# Swapping side chains in a nanobody against 3-hydroxyacyl-ACP dehydratase

The target was 3-hydroxyacyl-ACP dehydratase from Burkholderiales.

Target sequence: MHRVELTIRADHPAFAGHFPGDPLLPGVSLLAEVLEAVLDDAVMAAAVGESPRIGAVKFLAPVRPGARLAITLEPGPRGLRFEVREGERVAATGQFEAPAR

Starting nanobody, numbered sequentially along the chain: QVQLQESGGGLVQPGGSLRLSCAASGFTIYNYTVSWVRQAPGEGREWVSSILRGTDFIYYADSVKGRFTIARDNVKNTLYLLMDSLKSDDTAVYYCARYVYKEQSYSWGQGTQVTVSS

In silico complex, binder last:
């Protein structure tokens, strides 16, 4: 189990136009940050392999400019489970899976 | 040296179609999260579509869902945006962007103009 803390910059460029008056981080941008956290750790990177697939992703709460996130990574038999929290609120859960073959 | 070169823009009537291309050099496109972002005159940048590095996970903005298709060609090292059912609101400069993780920022191309008129 591995935990990474990440602050989403208030001026993160992915907020532009998404949405006017209510900036929210797109789900793919959040996943990009999670994947980078995985690949930045040698043990976690080995668990997902070189071309991971994304399974069972749920986006449960919005992520806004300046959000302070905790990413929890847990290796498993087929890859790596992740959970993203802002304080006590779960923002996303999912799994990176090693590719078949 | 990282470069992103957009092409394929032009003038098209409402309901028309275009294919934009973004030729990448200096990096392997599959290894980076890549996006199409557009900017209409006098407006901020709007995120249109993205593909997550190393995966087939794709995002579309609601404003383009069902009309636009993003595609990544790893052999040609090129990102595409196939635009159908174009509307005047799609008029913008379209940029290709590569995510730079450590800085939470993007490398940008020069853009290609799409004009849906009139």
């Amino acid at each position: 189990m591995h935990r990474v803390e990440l602050t989403i910059r208030a001026d993160h460029p992915a907020f532009a136009g998404h949405f006017p008056g209510d900036p929210l981080l797109p789900g793919v941008s959040l996943l990009a940050e999670v994947l980078e956290a995985v690949l930045d750790d040698a043990v976690m990177a080995a668990a997902v392999g070189e071309s991971p697939r994304i399974g069972a992703v749920k986006f449960l709460a919005p992520v806004r400019p300046g959000a302070r996130l905790a990413i929890t990574l847990e290796p498993g038999p087929r890859g790596l489970r992740f959970e993203v929290r802002e304080g006590e609120r779960v923002a996303a859960t999912g799994q990176f899976e090693a590719p078949a073959r | 040296q990282v470069q992103l070169q957009e092409s394929g823009g032009g003038l098209v009537q409402p309901g028309g179609s275009l294919r934009l291309s973004c030729a990448a050099s200096g990096f392997t496109i599959y290894n980076y999260t890549v996006s199409w972002v557009r900017q209409a005159p006098g407006e901020g940048r709007e995120w249109v579509s993205s593909i997550l590095r190393g995966t087939d996970f794709i995002y579309y903005a609601d404003s383009v869902k069902g009309r636009f298709t993003i595609a990544r060609d790893n052999v040609k090292n090129t990102l595409y945006l196939l635009m159908d059912s174009l509307k005047s609101d799609d008029t913008a400069v379209y940029y290709c962007a590569r995510y730079v993780y450590k800085e939470q920022s993007y490398s940008w191309g020069q853009g290609t103009q799409v004009t849906v008129s009139s």

All structures and binding effects here were computed rather than measured, each outcome reflecting how a predicted interface was judged.

## Step 1: p.Asp56Gly + p.Tyr99Lys

Carrying p.Asp56Gly + p.Tyr99Lys, the modelled complex appeared far less stable than the parent, meaning the best design so far. Binder Tyr99, in CDR3, had lain against target Glu33 and hydrogen-bonded to it, while Asp56, in CDR2, had no steady partner. Lysine can pair with glutamate, but the variant could not be placed reliably, leaving the cause open.

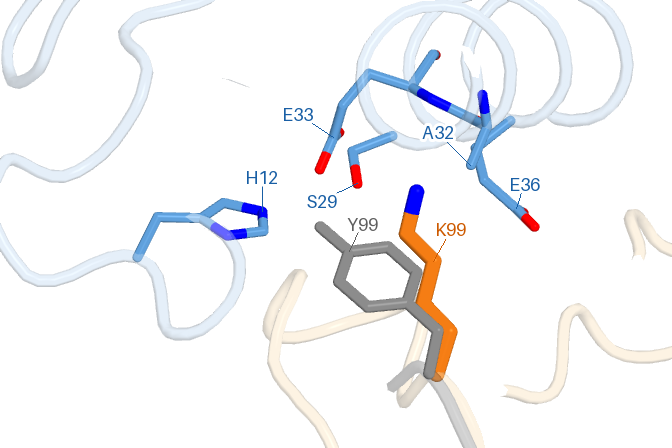
Binder p.Tyr99Lys overlaid near target Glu33 and Glu36, with the old side chain gray, the new one orange and target residues blue. Each close-up shows one of several predicted models, with close polar atoms joined by dashes; some don't hold up in repeat predictions, and the text doesn't count them.

## Step 2: p.Thr33Trp

The predicted affinity of p.Thr33Trp came out behind the parent's. In CDR1, threonine had only grazed target Ala32. Tryptophan packed against it, and binder Asp56 gained a hydrogen bond to target Ser51, but binder Leu52 lost target Leu31 and Ala32. The bulky ring probably displaced useful packing.

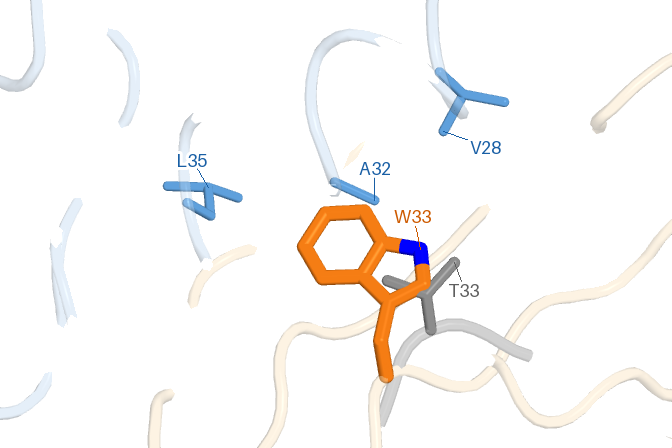
Binder p.Thr33Trp with target Val28, Ala32 and Leu35.

## Step 3: p.Phe57Leu + p.Ser105Glu

As I read the prediction, p.Phe57Leu + p.Ser105Glu was a loss for binding. In CDR2, Leu57 kept phenylalanine's contact with target Ile54 but lost Leu31. In CDR3, Glu105 formed a salt bridge with target Arg9, which serine had merely brushed, and binder Arg53 reached target Leu39. These gains may not have repaid the lost aromatic packing.

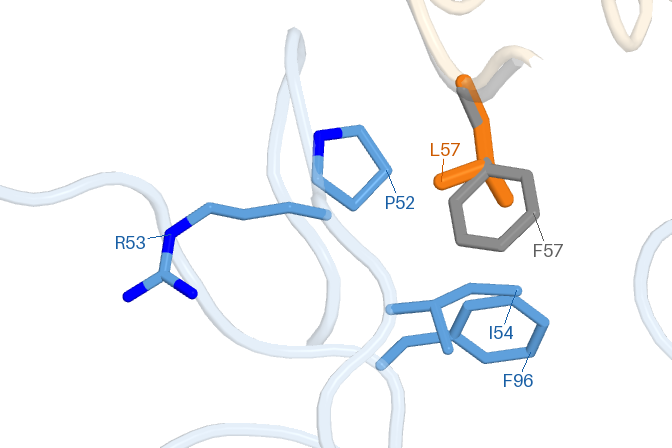
Binder p.Phe57Leu overlaid near target Pro52, Ile54 and Phe96.

## Step 4: p.Leu52Arg + p.Tyr99Phe + p.Glu103Asn

For the modelled complex, p.Leu52Arg + p.Tyr99Phe + p.Glu103Asn was strongly affinity-reducing. No dependable binding arrangement emerged. Binder Leu52 had nestled against nonpolar target Leu31, Ala32 and Ile54, plausibly a poor home for a charge. Binder Phe99 lacked the hydroxyl for bonding to target Glu33, while binder Glu103 had used only its backbone to hold target Arg9. No single swap could be blamed.

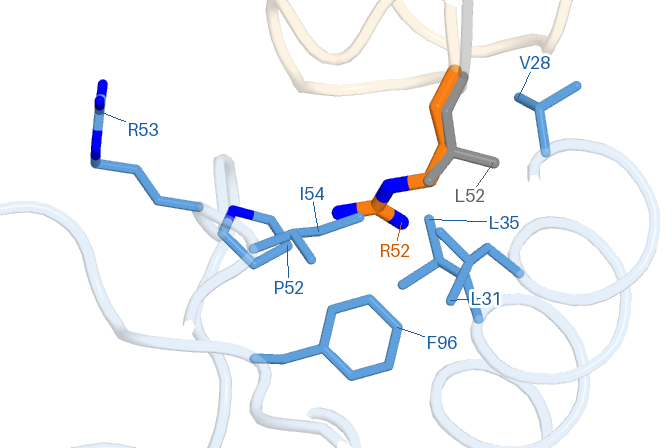
Binder p.Leu52Arg overlaid near target Leu31, Leu35 and Ile54.

## Step 5: p.Tyr30Asn + p.Asp56Tyr

With p.Tyr30Asn + p.Asp56Tyr, the predicted complex appeared about as stable as the parent, which was retained. Binder position 30, in CDR1, lost its hydrogen bond to target Ser51, and position 56 still made no lasting contact. That bond seemed dispensable.

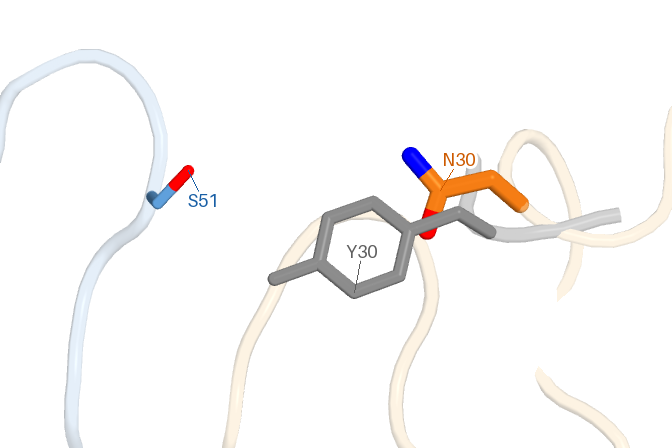
Binder p.Tyr30Asn with target Ser51.

## Step 6: p.Leu52Phe + p.Arg53Tyr + p.Gln104Trp

The computed affinity of p.Leu52Phe + p.Arg53Tyr + p.Gln104Trp fell far behind the parent's. Three rings replaced the binder's Leu52, with its nonpolar packing, Arg53, salt-bridged to target Glu36, and Gln104, hydrogen-bonded to the backbone of target Thr7 and Arg9. Added bulk and lost polar pairing were plausible causes, but the variant's placement was too uncertain to tell.

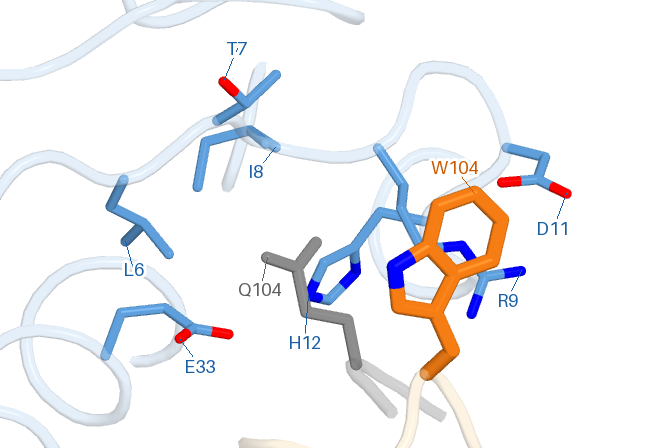
Binder p.Gln104Trp overlaid near target Thr7, Arg9 and His12.

## Step 7: p.Phe57Ile + p.Tyr99Leu

To my eye, p.Phe57Ile + p.Tyr99Leu was a large predicted loss for binding. The binder gave up one ring resting on target Leu31 and Ile54 and another bonded to target Glu33. Leucine's side chain cannot hydrogen-bond, which may have mattered, though no trustworthy pose was available to check.

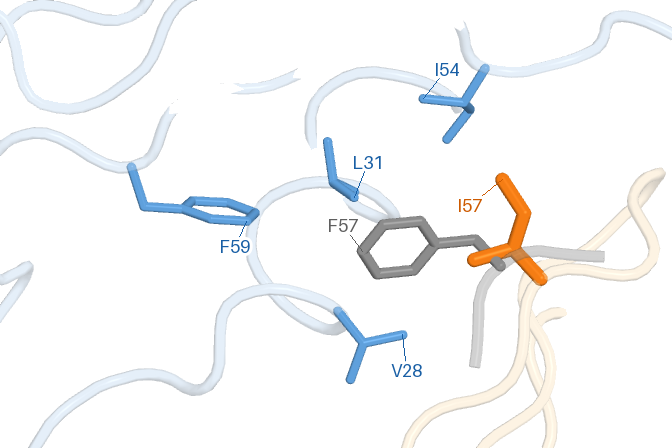
Binder p.Phe57Ile with target Leu31, Ile54 and Phe59.

## Step 8: p.Leu52Tyr + p.Thr55Ile + p.Gln104Tyr

For this binder, p.Leu52Tyr + p.Thr55Ile + p.Gln104Tyr was predicted to be affinity-reducing. Binder Thr55 had just skimmed target Pro52, and the new contacts were unresolved. As in step 6, rings at binder positions 52 and 104 may have fitted poorly where leucine had packed and glutamine had bonded to the target's backbone.

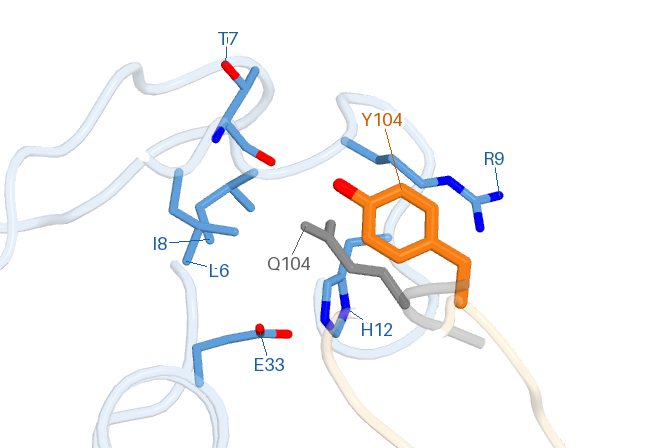
Binder p.Gln104Tyr overlaid near target Thr7, Arg9 and His12.

## Step 9: p.Glu103Asp

Carrying p.Glu103Asp, the modelled complex looked about as stable as the parent, and the swap was not kept. Both residues hydrogen-bonded to target Arg9 through their backbone, so side-chain length probably mattered little.

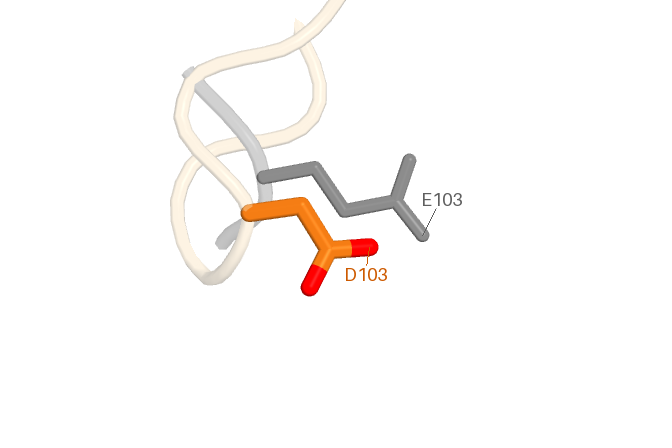
Binder p.Glu103Asp, with no target residue near enough to draw.

## Step 10: p.Tyr32Ser + p.Val34Thr

The predicted affinity of p.Tyr32Ser + p.Val34Thr came out ahead, and this variant replaced the starting design as parent. Neither CDR1 position touched the target steadily before or after, so the contacts did not explain the gain.

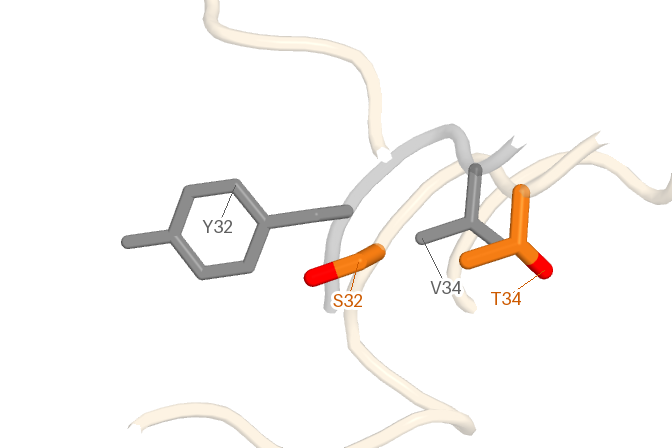
Binder p.Tyr32Ser + p.Val34Thr, with no target residue near enough to draw.

## Step 11: p.Tyr99Arg

As I saw it, p.Tyr99Arg was a predicted gain for binding, and it was carried forward. Tyrosine had packed against target Glu33 and Glu36, hydrogen-bonding to the former. Arginine salt-bridged both, so its broad, positively charged tip probably suited this acidic patch.

The nanobody also shifted. Its Thr33 gained a hydrogen bond to target Glu36, and its Leu52 traded target Ala32 for Glu36 and Leu39. Binder Ser50 and Phe57 left target Val28 and Leu31, respectively.

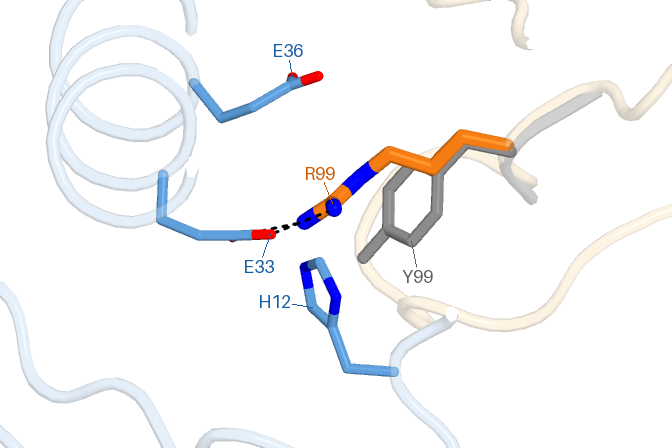
Binder p.Tyr99Arg overlaid near target His12, Glu33 and Glu36.

## Step 12: p.Asp56Thr + p.Tyr106Phe

In the computed complex, p.Asp56Thr + p.Tyr106Phe was an affinity-reducing change. By now binder Asp56 hydrogen-bonded to target Ser51 and the Glu50 backbone; threonine kept both bonds but lost the packing against Ser51. Binder Phe106 rested on target Pro13 as tyrosine had, and binder Gln104 gained contacts with target Arg9 and His12. These modest changes left the decline largely unexplained.

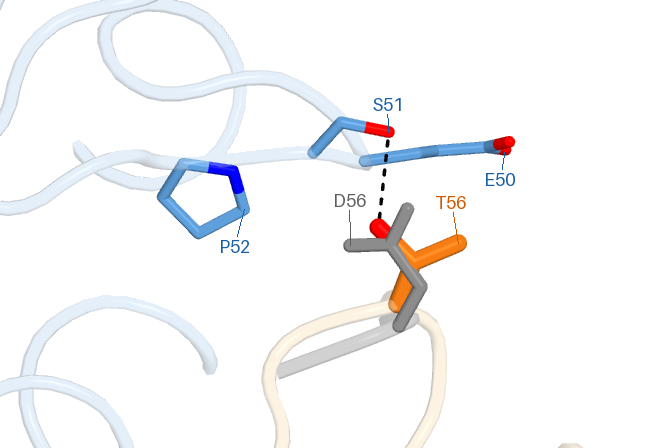
Binder p.Asp56Thr with target Glu50, Ser51 and Pro52.

## Step 13: p.Thr55Trp

With p.Thr55Trp, the predicted complex appeared far less stable than the parent. Threonine had fitted against target Leu39, Glu50 and Pro52. Tryptophan reached further, to target Leu35 and Val48, and hydrogen-bonded to the Glu50 backbone, while other binder residues also gained contacts. However, binder Asp56 lost its whole grip on target Glu50 and Ser51, which probably outweighed the additions.

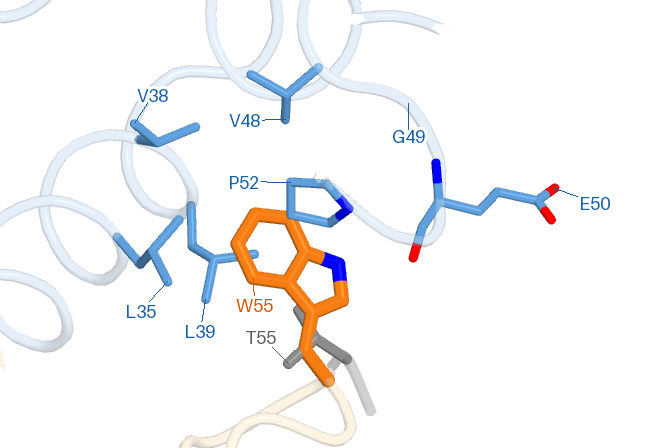
Binder p.Thr55Trp with target Leu35, Leu39, Val48, Glu50 and Pro52.

## Step 14: p.Tyr30Asn + p.Arg53Asn + p.Phe57Met

The expected affinity of p.Tyr30Asn + p.Arg53Asn + p.Phe57Met came out far behind the parent's. The variant had no convincing placement. Binder Tyr30 had hardly met target Glu50, but binder Arg53 had salt-bridged target Glu36 and Asp40, and binder Phe57 had covered target Leu35, Pro52 and Ile54. Losing the CDR2 charge, ring or both seemed the likelier cause.

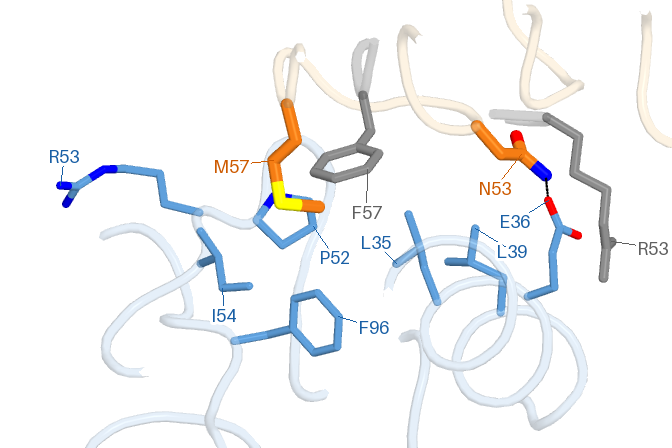
Binder p.Arg53Asn + p.Phe57Met with target Leu35, Glu36, Leu39 and Pro52.

## Step 15: p.Ser32Tyr + p.Asp56Thr + p.Phe57Tyr

I read p.Ser32Tyr + p.Asp56Thr + p.Phe57Tyr as a computed gain for binding, and it became the parent. The binder's restored Tyr32 made no steady contact, its Thr56 behaved as in step 12, and its Tyr57 kept target Leu35 and Pro52 but left Ile54.

Target Asp40 exchanged a salt bridge to binder Arg53 and a hydrogen bond to Tyr101 for a salt bridge to binder Lys102. Packing against target Glu36 passed from binder Arg99 to Tyr101. This rearrangement may have helped, but no swap could be credited alone.

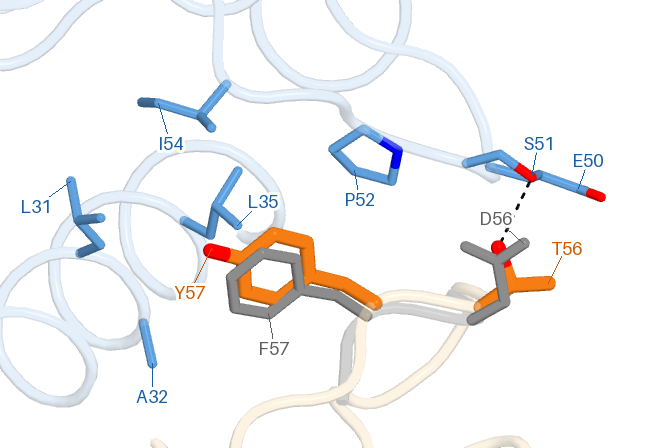
Binder p.Asp56Thr + p.Phe57Tyr with target Leu35, Glu50, Ser51 and Pro52.

## Step 16: p.Arg99Lys + p.Tyr101Arg + p.Tyr106Leu

For the modelled complex, p.Arg99Lys + p.Tyr101Arg + p.Tyr106Leu was sharply affinity-reducing. Binder Lys99 still bridged target Glu33 and Glu36, and binder Leu106 still met target Pro13. Binder Arg101 salt-bridged target Glu36 and Asp40, where tyrosine had packed, and Asp40 switched from binder Lys102 back to Arg53. Charge pairing stayed plentiful, so the contacts offered no clear explanation; lost aromatic surface was one possibility.

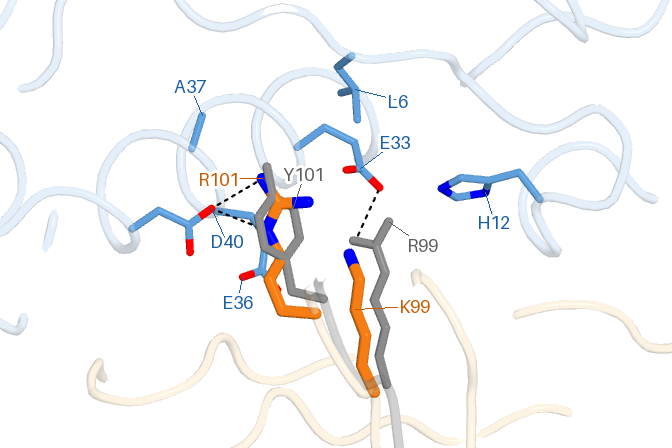
Binder p.Arg99Lys + p.Tyr101Arg with target Glu33, Glu36 and Asp40.

## The resulting design and the target's preferences

The best design came from step 15. It carried p.Val34Thr + p.Asp56Thr + p.Phe57Tyr + p.Tyr99Arg and was predicted to bind far better than the start.

Its sequence: QVQLQESGGGLVQPGGSLRLSCAASGFTIYNYTTSWVRQAPGEGREWVSSILRGTTYIYYADSVKGRFTIARDNVKNTLYLLMDSLKSDDTAVYYCARRVYKEQSYSWGQGTQVTVSS

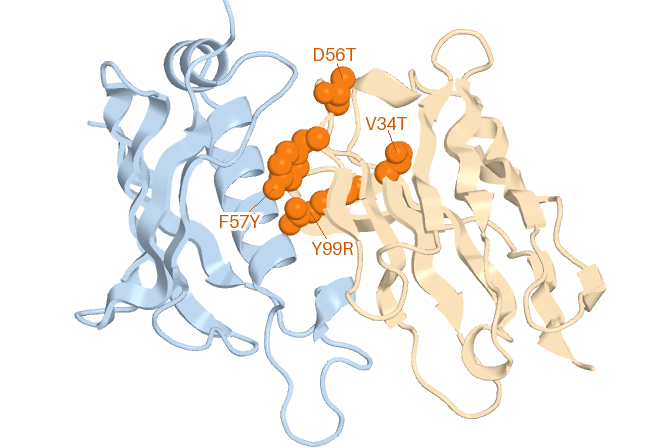
The whole final complex, with the target pale blue, the binder pale orange and side chains differing from the start as orange spheres.

The predictions favored positive charge facing the target's helical Glu33, Glu36 and Asp40, supplied by binder Arg53, Arg99 and Lys102. Arginine at 99 was the only swap to improve the design by itself; lysine there appeared only in losing combinations.

They also favored nonpolar surface against target Leu35, Leu39 and Pro52, from binder Leu52, a compact Thr55 and a ring at 57. Polar binder residues Thr33, Thr56 and Gln104 hydrogen-bonded to target Glu36, the Glu50–Ser51 loop and Thr7, respectively, while binder Trp47, Tyr59, Tyr101 and Tyr106 added aromatic packing.

The predictions disfavored tryptophan at binder positions 33 and 55, where new contacts cost existing ones. Less certainly, because those swaps came in groups, they argued against replacing binder Leu52, Arg53 or Gln104, or removing the rings at 57, 101 and 106.